User: An exposed isoleucine sits beside a leucine on a helix of my target, the putative C-type lectin protein FPV003/FPV258 from Avipoxvirus. How does my 66-residue minibinder meet that surface?

Target: MKSLILIAMLLMLDCANSLNCRGPYTSYNNKCIWVNRLDKMHHKKTYSEASTTCLITFPMGTLARRSLIDNEKDMKFISKFGMGQSLWIRDDKKPEVGKCAYTDGKTFGFSPCNATYGFVCID

Starting binder: MKPLTKKQYEKLFKIAQKYLDELQKEYGLDLDEVQDKYGDPPAKFVAAQYEKIAEEDDEDDELYFQ

Model: The structures and binding effects here are computed, so treat them as plausible estimates, not measurements. Both binder helices cover that pair, the target's Leu55 and Ile56, and the second also reaches target Met60. Nearby, binder Asp30, Glu33 and Asp36 form salt bridges with a basic patch made of target Arg65, Arg90 and Lys94. Each candidate is compared with the parent, the best design so far.

User: What is the expected affinity change for Phe65Trp with Gln66Asn?

Model: None to speak of, so the parent stays. The binder's tail lets go of target Met41, Pro24 and Trp34, which suggests those contacts contribute little.

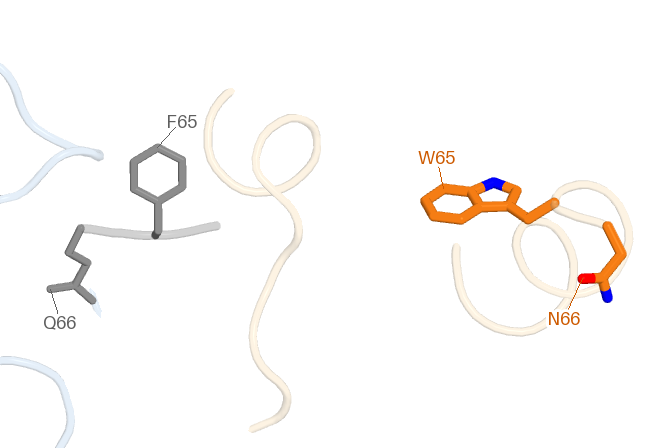
Phe65Trp and Gln66Asn, with old side chains gray and new ones orange; target residues, otherwise blue, are too distant to appear. Dashes in these pictures mark polar contacts in a single prediction; some don't hold up in repeat predictions, and the text doesn't count them.

User: What do Gln35Phe and Ala43Lys do to the strength of the complex?

Model: They are predicted to strengthen it, and this candidate becomes the parent. Both positions, on the second helix, previously only grazed the target. Now Phe35 rests against target Leu55 and Thr62, and Lys43 against target Leu55 and Gly61. The ring and lysine's long carbon chain probably bury more surface, though neither can be credited alone.

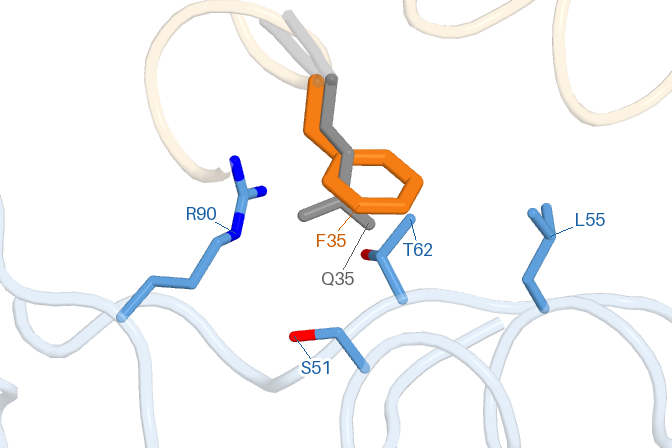
Gln35Phe beside target Ser51, Leu55, Thr62 and Arg90.

User: Can I order Met1Glu with Asp32Tyr without worrying about losing binding?

Model: No, predicted binding drops. Tyr32 trades a hydrogen bond to target Tyr47 for contacts with target Arg65 and the loop following Arg90, while binder Asp36 loses its salt bridge to that Arg90. At the binder's tip, Glu1 loses target Met60. The new contacts apparently fail to repay the losses.

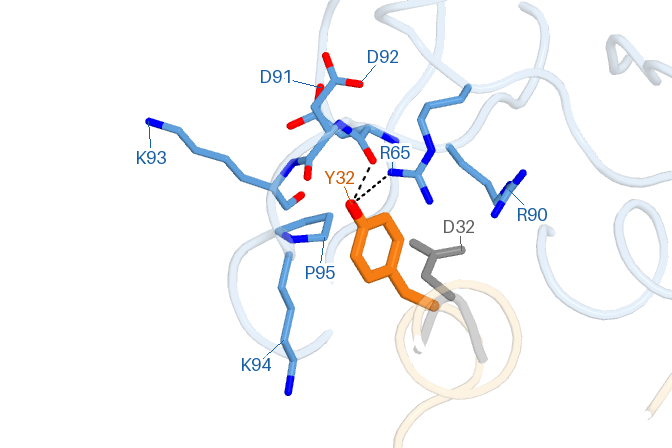
Asp32Tyr with target Arg65 and the loop from Arg90 to Pro95.

User: How is affinity expected to change with Tyr9Phe?

Model: Hardly at all, and the parent stays. This first-helix ring still lies on target Ile56, so the lost hydrogen bond from its hydroxyl to target Thr57 seems dispensable.

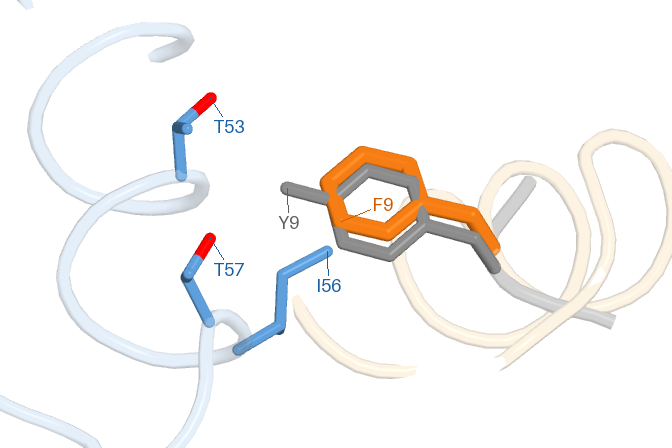
Tyr9Phe near target Thr53, Ile56 and Thr57.

User: What do Leu12Phe and Phe13Trp do to the complex?

Model: They weaken it greatly in the prediction. Both larger side chains keep their target partners, Ile56 for Phe12 and Glu49, Thr52 and Ile56 for Trp13. Binder Tyr9 loses its hydrogen bond, but that was harmless before. The contacts leave the drop unexplained, though crowding along the first helix is possible.

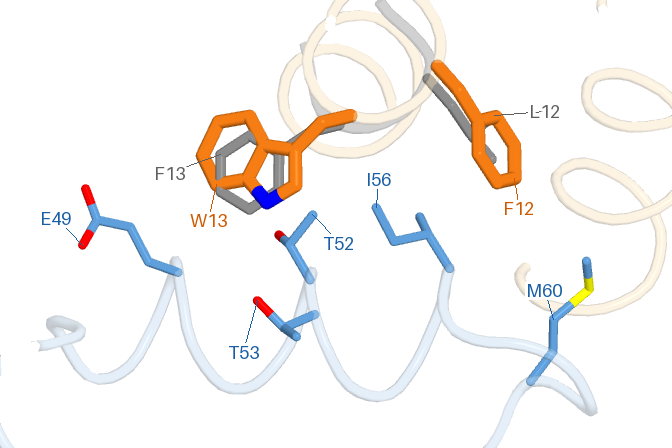
Leu12Phe and Phe13Trp facing target Glu49, Thr52 and Ile56.

User: Is Val46Tyr safe to order?

Model: No, modelled binding falls sharply. From the second helix, valine touches the target's nonpolar Leu55, Ile56 and Met60, whereas tyrosine keeps only Leu55. Its long, polar-tipped ring probably cannot fit that space.

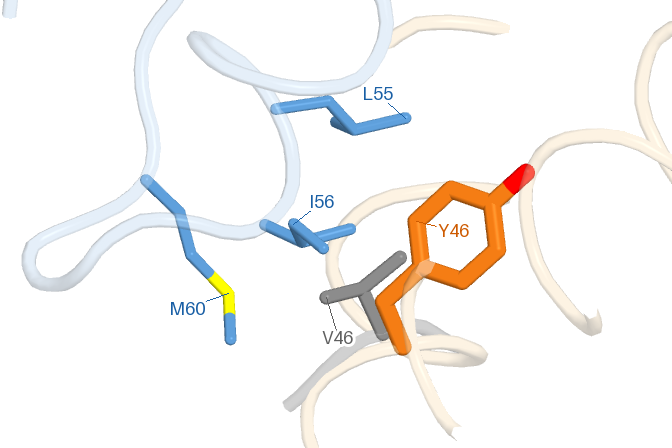
Val46Tyr with target Leu55, Ile56 and Met60.

User: What affinity change is expected from Tyr9Arg, Glu33Arg, Asp36Met and Lys43Glu?

Model: A large decrease, and the binder shifts position. Arg9 keeps tyrosine's contacts and Glu43 gains a salt bridge to target Arg90, but positions 33 and 36 lose theirs to target Lys94, Arg65 and Arg90. Removing acids and adding an arginine opposite a basic patch is a plausible cause, though not an isolated one.

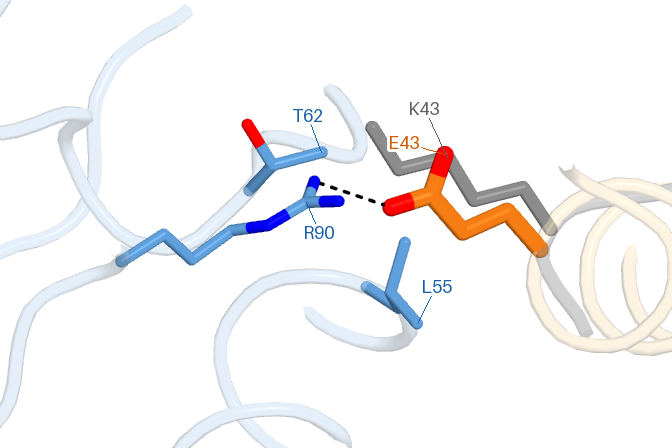
Lys43Glu near target Leu55, Thr62 and Arg90.

User: How do Tyr9Phe and Gln17Glu affect the strength of the complex?

Model: Nothing notable is predicted, so neither is kept here. Phe9 stays on target Ile56. Further along the first helix, Glu17 gives up glutamine's hydrogen bond to target Ser48 and contact with Thr52, and sits near the target's similarly charged Glu49, apparently at little cost.

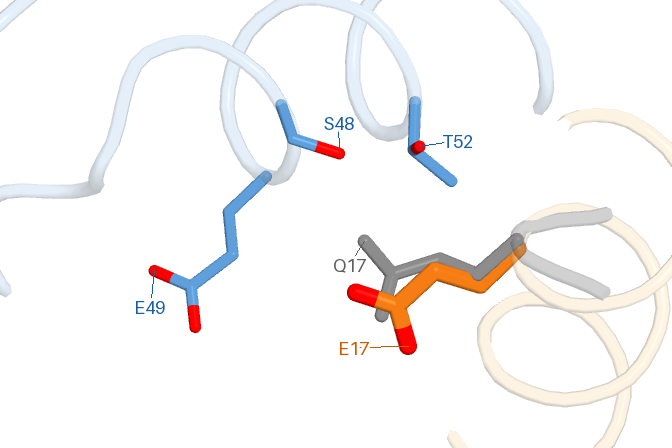
Gln17Glu beside target Ser48, Glu49 and Thr52.

User: Can I order Lys14Arg, Asp30Thr, Asp32Asn and Val46Ala without losing binding?

Model: Yes, binding is expected to hold steady, leaving the parent unchanged. Position 14 has no lasting contact either way. Thr30 forfeits the salt bridge to target Lys94, while Asn32 leaves target Tyr47 to hydrogen-bond with Arg90 and the Asp91 backbone. Ala46 touches only target Leu55. These changes may be minor or may offset each other.

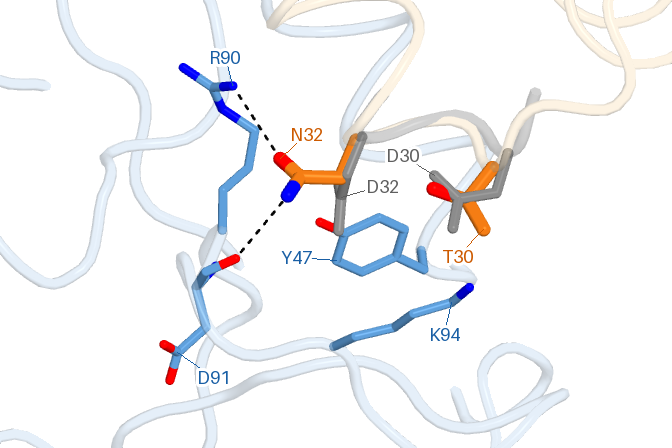
Asp30Thr and Asp32Asn with target Tyr47, Arg90, Asp91 and Lys94.

User: What is the expected affinity change for Asp36Tyr?

Model: A decrease. This second-helix aspartate pairs with both Arg65 and Arg90 of the target. Tyrosine leans on and hydrogen-bonds to Arg65 but cannot form salt bridges, so this single edit suggests the negative charge matters.

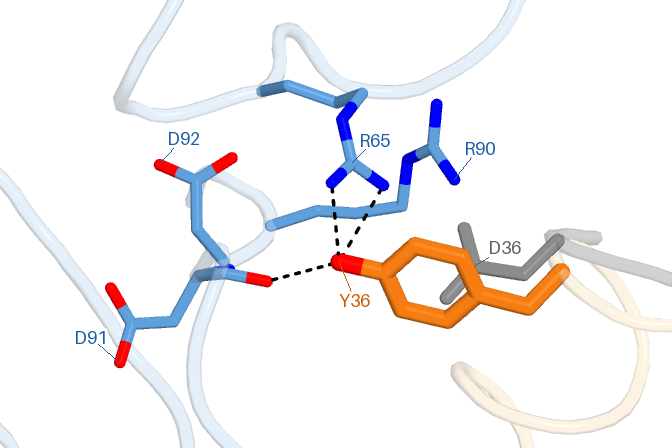
Asp36Tyr near target Arg65, Arg90, Asp91 and Asp92.

User: What do Glu26Gln and Leu31Tyr do to the complex?

Model: They are predicted to weaken it severely. Leu31, at the start of the second helix, nestles against target Tyr47, Ser48 and Ser51, while tyrosine retains only Ser51. Position 26 has no stable target contact in either form, so a poorly fitting ring is the likelier, though unproven, cause.

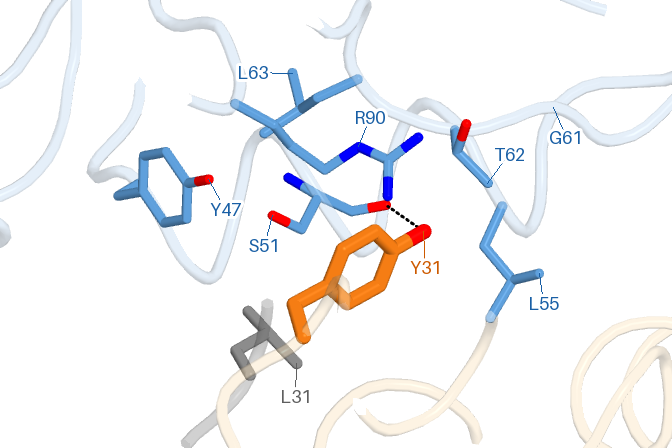
Leu31Tyr among target Tyr47, Ser51, Leu55 and Arg90.

User: Could I safely order Met1Tyr, Gln17Thr, Glu33Tyr and Gln66Val?

Model: No, computed binding drops steeply. Tyr1 loses target Met60, Thr17 the hydrogen bond to target Ser48, and Tyr33 the salt bridge to target Lys94. Binder Leu31 also comes away from its partners. Val66 settles against target Trp34 and Thr57, but tail contacts seem poor compensation.

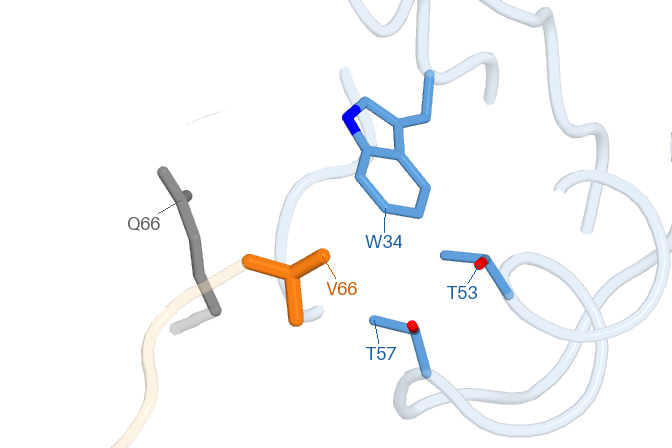
Gln66Val with target Trp34, Thr53 and Thr57.

User: How should affinity change with Met1Val, Leu31Asn, Asp32Phe and Phe35Gln?

Model: A large decrease is predicted, with the binder displaced. Val1 loses target Met60, Asn31 merely brushes target Tyr47, and Phe32 moves over to target Lys93, Lys94 and Pro95. Gln35 hydrogen-bonds to target Ser51 but leaves Leu55 and Thr62. Making positions 31 and 35 polar probably sacrifices useful packing.

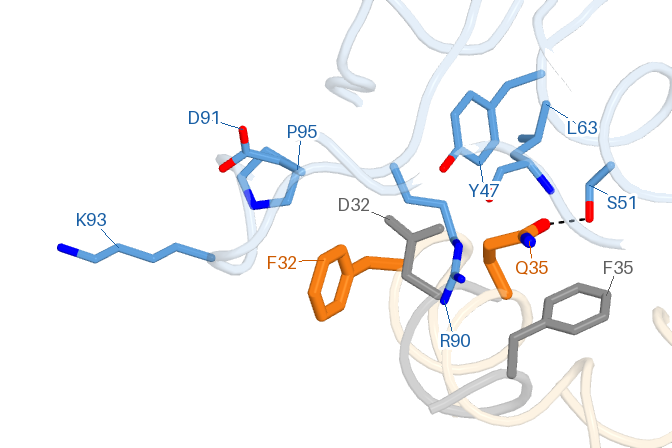
Asp32Phe and Phe35Gln near target Tyr47, Ser51, Arg90, Lys93 and Pro95.

User: What do Tyr9Phe, Gln17Glu, Tyr38Phe and Val46Ala do to the strength of the complex?

Model: They strengthen it in the model, and all four pass into the new parent. Phe9 keeps target Ile56 and Glu17 keeps target Thr52, each without its former hydrogen bond. Ala46 touches target Leu55 and Ile56 but releases Met60, which binder Lys43 now reaches. Position 38 makes no consistent contact before or after, and the other edits appeared in neutral candidates, so the source of the gain is unclear.

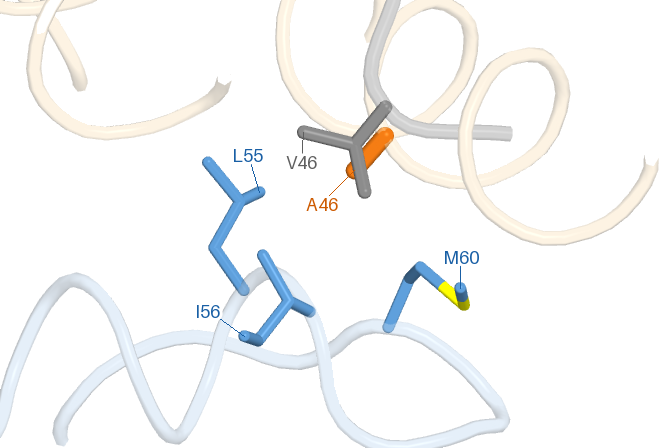
Val46Ala facing target Leu55, Ile56 and Met60.

User: Can I order Ala16Leu with Ala46Phe and keep binding?

Model: No, predicted binding is far worse, and the binder cannot be placed reliably. In the parent, Ala16 skims target Thr52 and Ile56, and Ala46 sits against target Leu55 and Ile56. Larger side chains may hold the helices off the target, consistent with Val46Tyr.

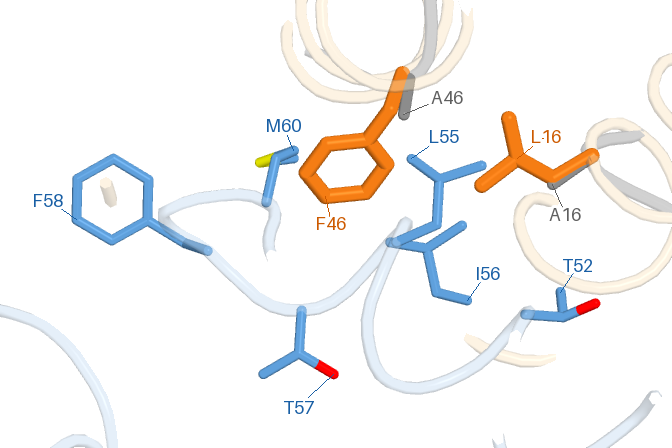
Ala16Leu and Ala46Phe overlaid on the parent's pose, near target Thr52, Leu55, Ile56 and Met60.

User: What is the expected affinity change for Pro42Ala?

Model: An increase, making this candidate the parent. Alanine touches target Leu55 as proline did, and binder Phe35 gains contact with target Ser51. Proline lacks the backbone hydrogen that helices use for bonding, so alanine may let the second helix settle better.

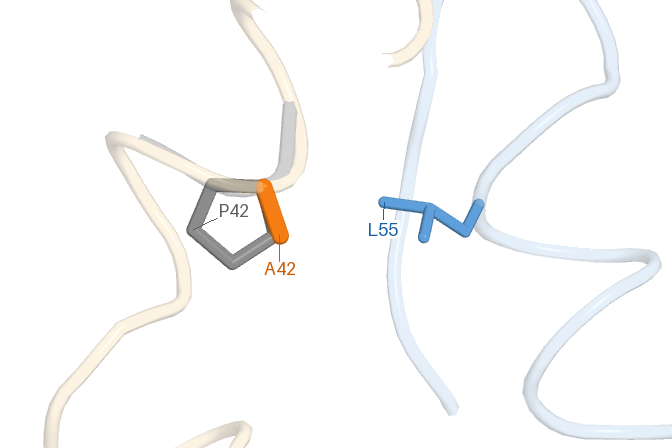
Pro42Ala beside target Leu55.

User: What do Phe9Tyr and Lys43Ala do to the complex?

Model: Nothing notable is predicted, and the parent stays. Either ring at position 9 covers target Ile56. Ala43 largely loses lysine's contacts with target Met60 and Gly61, hinting that Phe35 mattered more in their earlier shared gain.

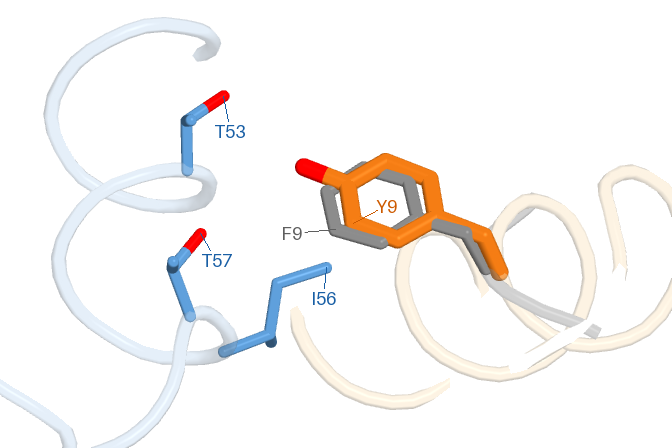
Phe9Tyr near target Thr53, Ile56 and Thr57.

User: Which design comes out best overall?

Model: The current parent, carrying Tyr9Phe, Gln17Glu, Gln35Phe, Tyr38Phe, Pro42Ala, Ala43Lys and Val46Ala. It is predicted to bind far better than the start, with a confidently modelled interface.

Final binder: MKPLTKKQFEKLFKIAEKYLDELQKEYGLDLDEVFDKFGDPAKKFAAAQYEKIAEEDDEDDELYFQ

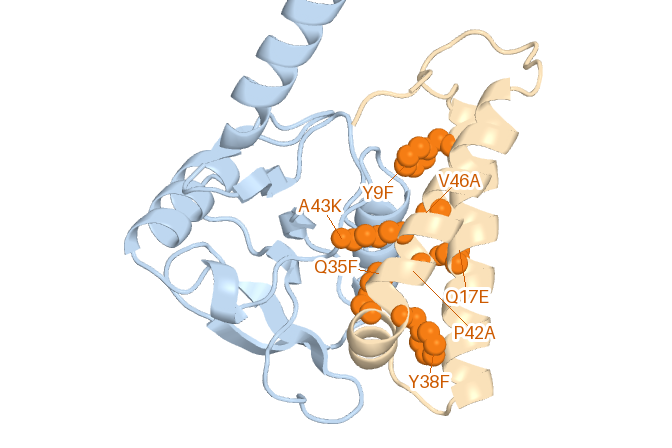
The final complex, with the target pale blue, the binder pale orange and side chains that differ from the start as orange spheres.

User: What does this target want from a binder?

Model: The predictions favor a close nonpolar fit around the target's Leu55 and Ile56. On the binder, that means phenylalanine at 35, alanine over proline at 42, a small residue at 46, and either phenylalanine or tyrosine at 9, with Leu12, Phe13, Leu20 and Leu31 retained. They also favor acids facing the target's basic patch, most clearly binder Asp36 and, less certainly, Glu33. The binder's tail and Lys43 seem to matter less.

Avoid a large ring at binder position 46 and losing the charge at 36. Combined edits also caution against extra bulk at 12, 13, 16 and 31, or making 31 and 35 polar.